# Swapping side chains on a minibinder for an LprI-like domain

The target is a lysozyme inhibitor LprI-like N-terminal domain-containing protein from Gammaproteobacteria: MNFMTKTTLALLATSGLAAALISPLANAAHPSFDCAKATHEAEQLICKDAELAELDQRLAELYATLMKHTPASQQGALKTEQRGWVKGRNDCWKSDDQRGCIKAEYRSRIKELKDR

The starting design is a 73-residue minibinder: SREEEDNLAYYAYQPARLKRSKAYQAYYRRYQRQGPAAAAAANSRREQEELQAYQLYLYYEQQYEELQRRIAQ

This is the structural model for those sequences.
Amino acid sequence: MNFMTKTTLALLATSGLAAALISPLANAAHPSFDCAKATHEAEQLICKDAELAELDQRLAELYATLMKHTPASQQGALKTEQRGWVKGRNDCWKSDDQRGCIKAEYRSRIKELKDR
Amino acid sequence: SREEEDNLAYYAYQPARLKRSKAYQAYYRRYQRQGPAAAAAANSRREQEELQAYQLYLYYEQQYEELQRRIAQ
């Protein structure tokens, strides 16, 4: 009884640990845009940085919500506004601190959209 | 072109954003209540930030108008 029970328990414990490592790491944040098509330095950095990718997800959710509650006649103006903001974010490659620049752009835009 | 459209959107966004800001609105209230000399004096850090918001608004408006003029040629 003692030898067979100890051997069986050891095999089950090893199998359980291996399975747990796969699931939690597969849910890393990614931005709202297609990283396979990212050509700007700023976009490539956002794709590699979990904090910036989470900020992008938050902004994309706020923007989508605002768009849904924006009258159709005003939706074009909101799209142009967002395009202008994206240009400013992507120009952060010109900054001495590109990451800090992008992070500040996201934080400022999130606050702006929340106040709408 | 795509780049021209992005630049137009950028120079339209920045002045609209600044105009909605608390700093710009505080500068404009000071201008209206006390005149341009008082607003330009900017005697505190807060007032300097408010003046800067107004100056940035003017800069971006000028860039937007210049870009529109170039595209219209």
């Amino acid at each position: 009884m003692n030898f067979m029970t100890k051997t069986t328990l050891a095999l089950l414990a090893t199998s359980g640990l291996a399975a747990a490592l796969i699931s939690p790491l597969a849910n890393a944040a990614h931005p709202s845009f297609d990283c396979a098509k990212a050509t700007h330095e700023a976009e490539q950095l956002i794709c590699k940085d979990a904090e910036l990718a989470e900020l992008d997800q938050r902004l994309a959710e706020l923007y989508a919500t605002l768009m849904k509650h924006t009258p159709a006649s005003q939706q074009g103006a909101l799209k142009t506004e967002q395009r202008g903001w994206v240009k400013g974010r992507n120009d952060c490659w010109k900054s001495d601190d590109q990451r800090g620049c992008i992070k500040a752009e996201y934080r400022s835009r999130i606050k702006e959209l929340k106040d709408r | 072109s795509r780049e021209e459209e992005d630049n137009l959107a950028y120079y339209a966004y920045q002045p609209a954003r600044l105009k909605r800001s608390k700093a710009y609105q505080a500068y404009y209230r000071r201008y209206q209540r006390q005149g341009p000399a008082a607003a330009a004096a900017a005697n505190s850090r807060r007032e300097q930030e408010e003046l800067q918001a107004y100056q940035l608004y003017l800069y971006y408006e000028q860039q937007y108008e210049e870009l529109q003029r170039r595209i219209a040629q």

The binder's first helix lies against a mostly helical patch of the target, where G84 and G88 sit among charged residues such as E81, R83, K87 and E112. Nothing here is measured in a lab: both the structures and the outcomes come from computation. Each mutant is compared with the template, meaning the best design so far.

## Y10N

The binder's Y10 rests against target K87 and G88. Can a small amide stand in for its ring?

The swap is expected to reduce affinity. N10 touches K87 and G84, hydrogen bonding to the latter's backbone, but leaves G88, and binder R20 loses its salt bridge to target E81. A broad ring probably covers this glycine-rich surface better.

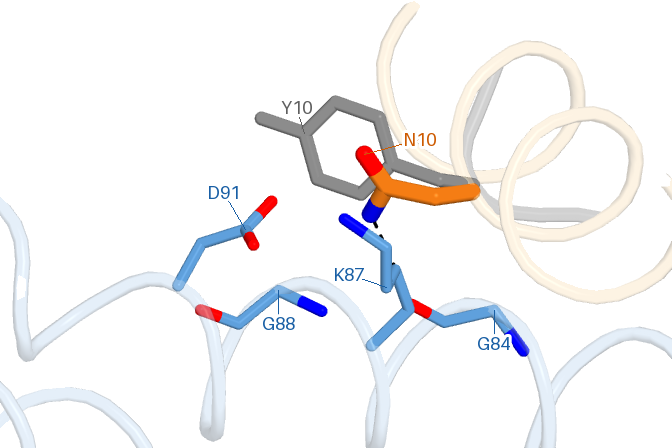
Y10N beside target G84, K87, G88 and D91, with the old side chain gray, the new one orange and target residues blue. The close-ups each come from a single predicted structure, whose polar contacts are dashed; the text follows the consensus of the predictions, so the two can differ.

## A9G

Binder A9 sits against target R83. What happens without its methyl group?

The mutant falls far behind in the prediction, with no reliable placement on the target. Glycine likely costs both a snug contact and some helix stability.

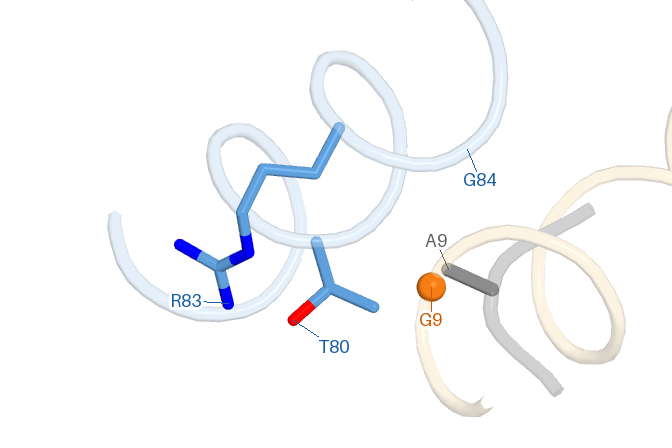
A9G near target T80, R83 and G84.

## D6E

Binder D6 forms a salt bridge with target R83 and leans on K87. Will the same charge work with a longer reach?

D6E is predicted to destabilize the complex severely, and the binding mode becomes uncertain. Since the charge is unchanged, aspartate's shorter length may be what positions it well beside these basic residues.

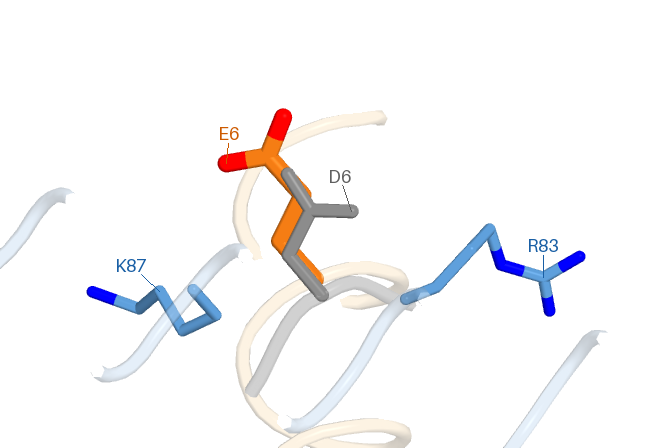
D6E with target R83 and K87.

## A9K

How does a long lysine fare where binder A9 meets target R83?

A sharp drop in affinity is expected, and no convincing complex emerges. Lysine probably crowds the spot while bringing positive charge up to an arginine. Together with the glycine result, this suggests a close fit for alanine.

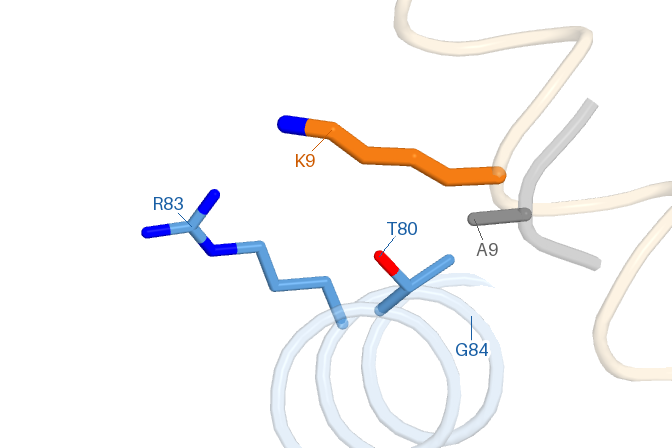
A9K alongside target T80, R83 and G84.

## Y13W

Binder Y13 lies across target E81, G84 and W85 and hydrogen bonds to E112. Does a bigger aromatic suit this spot?

Tryptophan comes out far behind in the prediction, leaving the binder's position unresolved. It lacks tyrosine's hydroxyl, and its wider rings may not fit the same space.

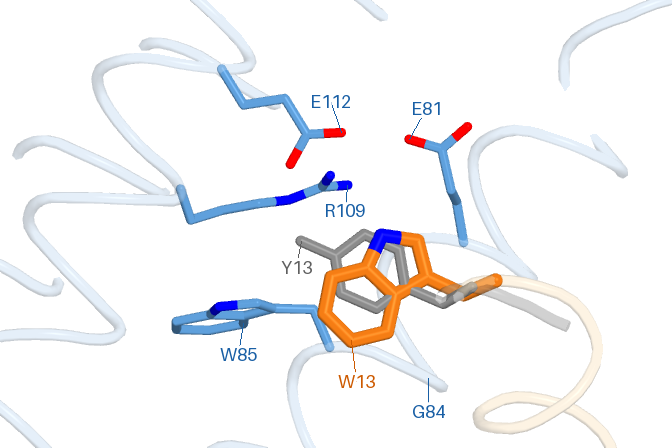
Y13W among target E81, G84, W85, R109 and E112.

## P15A

Binder P15, within the first helix, makes no lasting contact with the target. Does alanine here make a difference?

It is predicted to stabilize the complex, and this mutant becomes the template. A15 also stays clear of the target, and binder R20 even loses its salt bridge to E112, so contacts don't explain the gain. Proline disrupts helical hydrogen bonding, and replacing it plausibly steadies the binding helix.

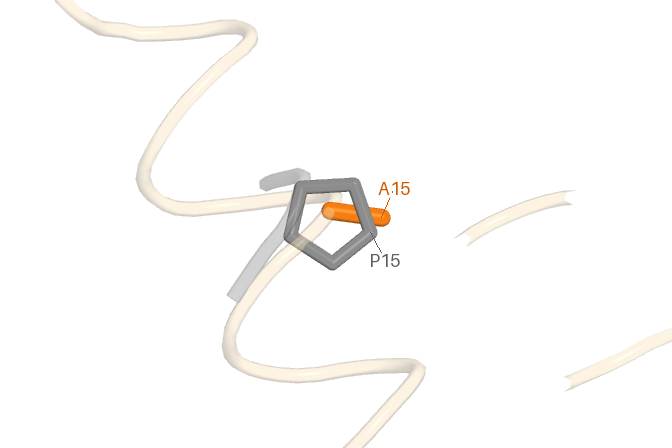
P15A, with no target residue near enough to draw.

## R20Q

Binder R20 pairs with target E81 but also sits near the positive R109 and R116. How does neutral glutamine handle these mixed surroundings?

The prediction puts it behind the template. Q20 keeps no regular hold on the target, and binder D6 slips off K87. The salt bridge seems to be worth more than relief from the nearby like charges.

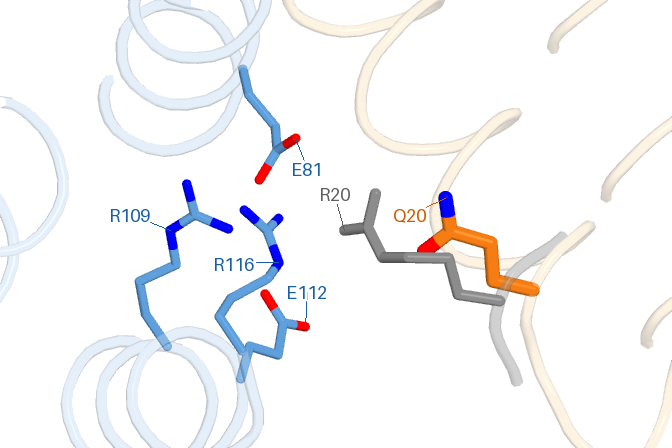
R20Q with target E81, R109, E112 and R116.

## R2W

Near the start of the helix, binder R2 is close to another positive charge, target R83. What does an uncharged tryptophan do here?

Predicted affinity is essentially unchanged, so the template stays. W2 settles against R83, but a contact at this edge of the interface apparently counts for little.

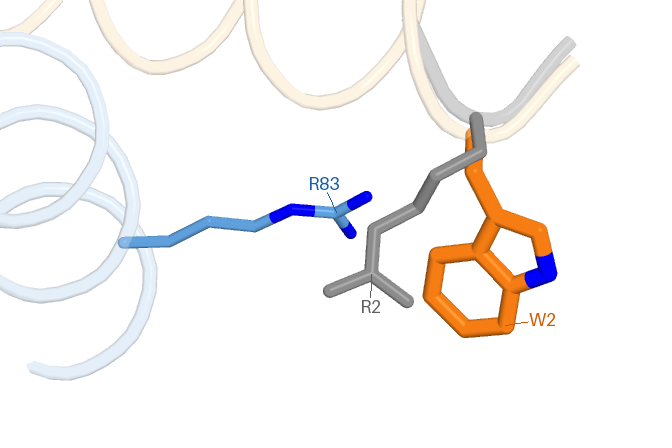
R2W next to target R83.

## N7Q

Binder N7 hydrogen bonds to target K87. What if its amide extends one carbon farther?

N7Q is expected to enhance affinity and joins P15A in the template. Q7 only grazes K87, with the hydrogen bond gone, so the contacts offer no clear reason. Glutamine's greater preference for helices may be what helps.

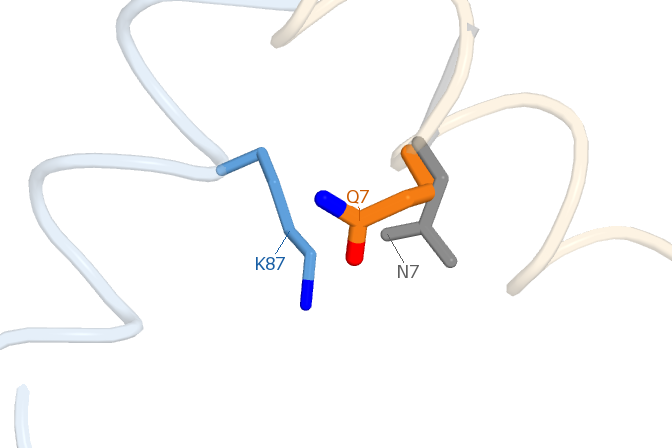
N7Q beside target K87.

## A9G with P15A and N7Q

Binder A9 contacts target R83 in this template too. How does glycine fare in the altered helix?

Once more it is predicted to destabilize the complex badly, and the binder finds no dependable pose. The swaps at 7 and 15 evidently cannot make up for the missing methyl group.

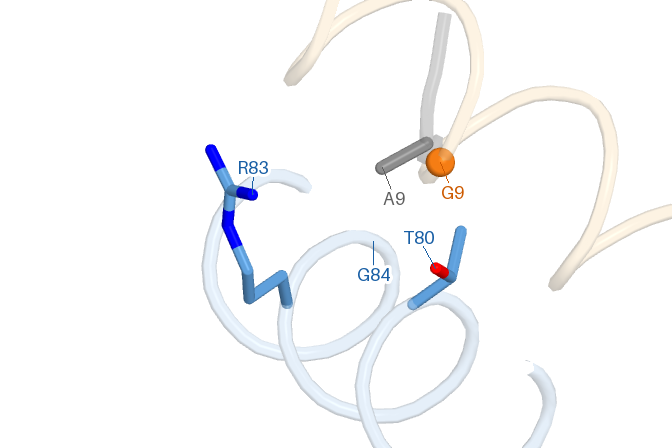
A9G on the updated template, near target T80, R83 and G84.

## Y13R

Binder Y13 touches the acidic target residues E81 and E112, as well as G84 and W85. Could arginine take its place?

This mutant is expected to lose much of its affinity, and its docking is uncertain. Opposite charges look attractive, but a flexible arginine probably cannot reproduce the ring's flat fit over G84.

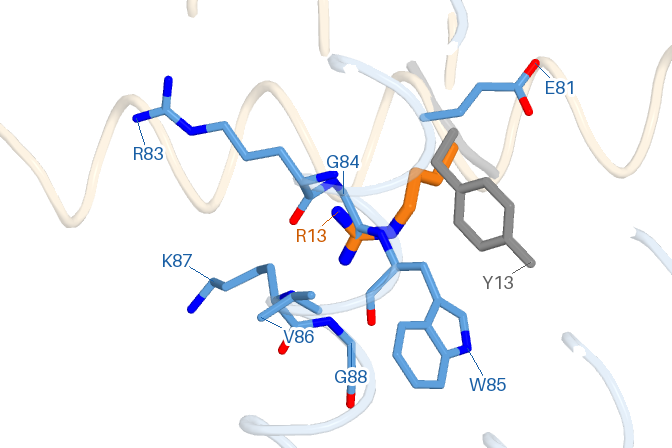
Y13R laid onto the earlier design's pose, with target E81, R83, G84, W85, V86, K87 and G88.

## Y13V

What about compact, hydrophobic valine where binder Y13 covers target E81, G84 and W85 and bonds to E112?

Valine lands far behind in the prediction, without a trustworthy arrangement on the target. It offers neither ring nor hydroxyl and is a poorer helix former. The swaps at 13 together suggest that tyrosine's particular shape and hydrogen bond are hard to replace.

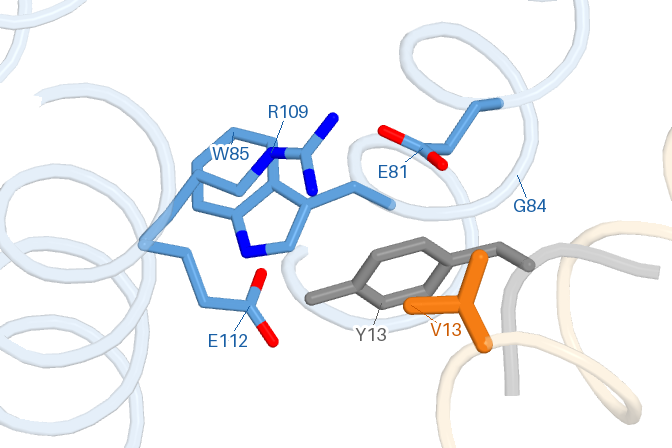
Y13V amid target E81, G84, W85, R109 and E112.

## R2E

Binder R2 shares its charge with nearby target R83. Does reversing that charge matter?

The prediction comes out about level, and the template keeps arginine. E2 just brushes R83 and forms no salt bridge, which fits a loosely engaged position.

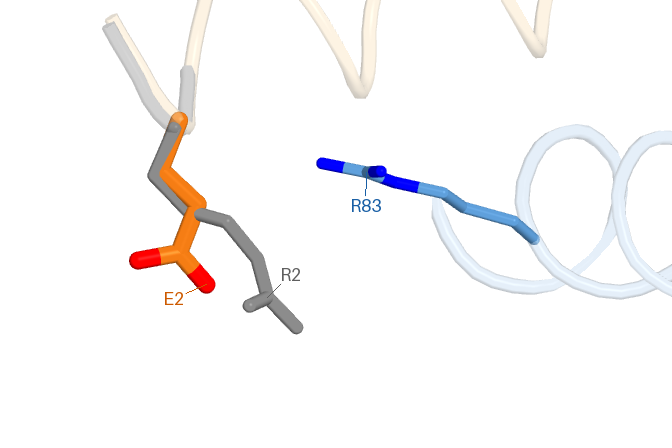
R2E close to target R83.

## Y10Q

Can glutamine, longer than asparagine, replace binder Y10 against target K87 and G88?

It is expected to reduce affinity steeply. Q10 still reaches G84, K87 and G88, so the identity of its neighbors doesn't explain the loss. As with asparagine, a slim polar side chain likely covers this surface less well than a ring.

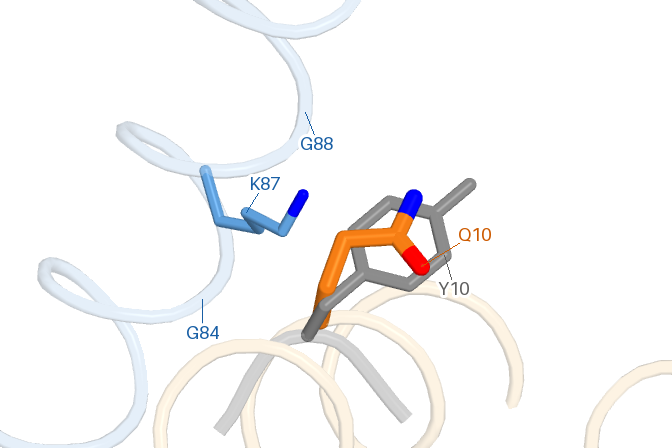
Y10Q against target G84, K87 and G88.

## A12F

Binder A12 makes only glancing contact with target T80. What does phenylalanine's bulk do here?

The mutant comes out ahead in the prediction and becomes the template. F12 nestles against target A77, T80 and E81, and binder A16 now meets E81 too. The ring probably buries surface that alanine leaves open, including the nonpolar parts of the threonine and glutamate.

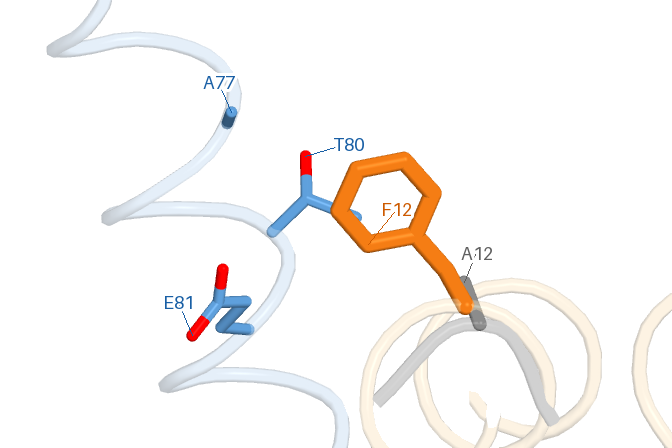
A12F with target A77, T80 and E81.

## R2W with P15A, N7Q and A12F

Binder R2 still lies near the like charge of target R83. How does tryptophan do with F12 in place?

No real change in affinity is expected, and the swap is not kept. W2 again rests on R83, reinforcing the impression that this position is indifferent to the chemistries tried.

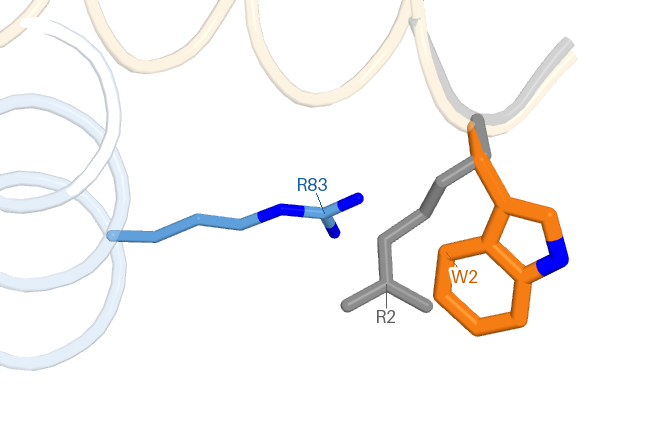
R2W on the template carrying F12, beside target R83.

## F12G

Binder F12 lies against target A77, T80 and E81. What follows from removing its side chain altogether?

F12G is predicted to destabilize the complex, so phenylalanine stays. G12 has no persistent target contact, while binder A16 leaves E81 and Y10 leaves G84. This supports a packing role for the ring, though glycine may also loosen the helix.

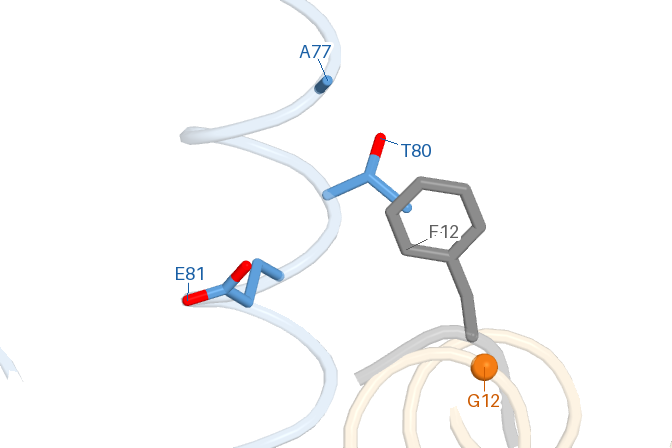
F12G facing target A77, T80 and E81.

## The final design and what the target wants

The best design carries N7Q, A12F and P15A. It comes out far ahead of the start in the prediction, with a confidently modelled interface.

Its sequence is: SREEEDQLAYYFYQAARLKRSKAYQAYYRRYQRQGPAAAAAANSRREQEELQAYQLYLYYEQQYEELQRRIAQ

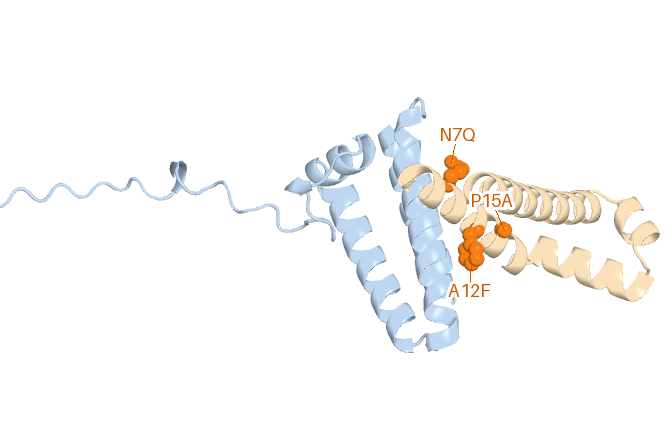
The final complex, with the target pale blue, the binder pale orange and the side chains that differ from the start as orange spheres.

The predictions favor a binder helix that lays aromatic rings along the target: tyrosine at 10 over G84, K87 and G88, phenylalanine at 12 against A77, T80 and E81, and tyrosine at 13 over G84 and W85, hydrogen bonded to E112. Beside target R83, they favor a small alanine at 9 and a short, acidic aspartate at 6. Binder E5 also pairs with R83, though it is never varied. Arginine at 20 is preferred for its salt bridge to target E81.

Helix-friendly residues, glutamine at 7 and alanine at 15, do better in the predictions without adding contacts, while position 2 accepts arginine, tryptophan or glutamate. The choices predicted to hurt are proline at 15, glycine at 9 or 12, extra length at 6 or 9, amides at 10 or 20, and tryptophan, arginine or valine at 13.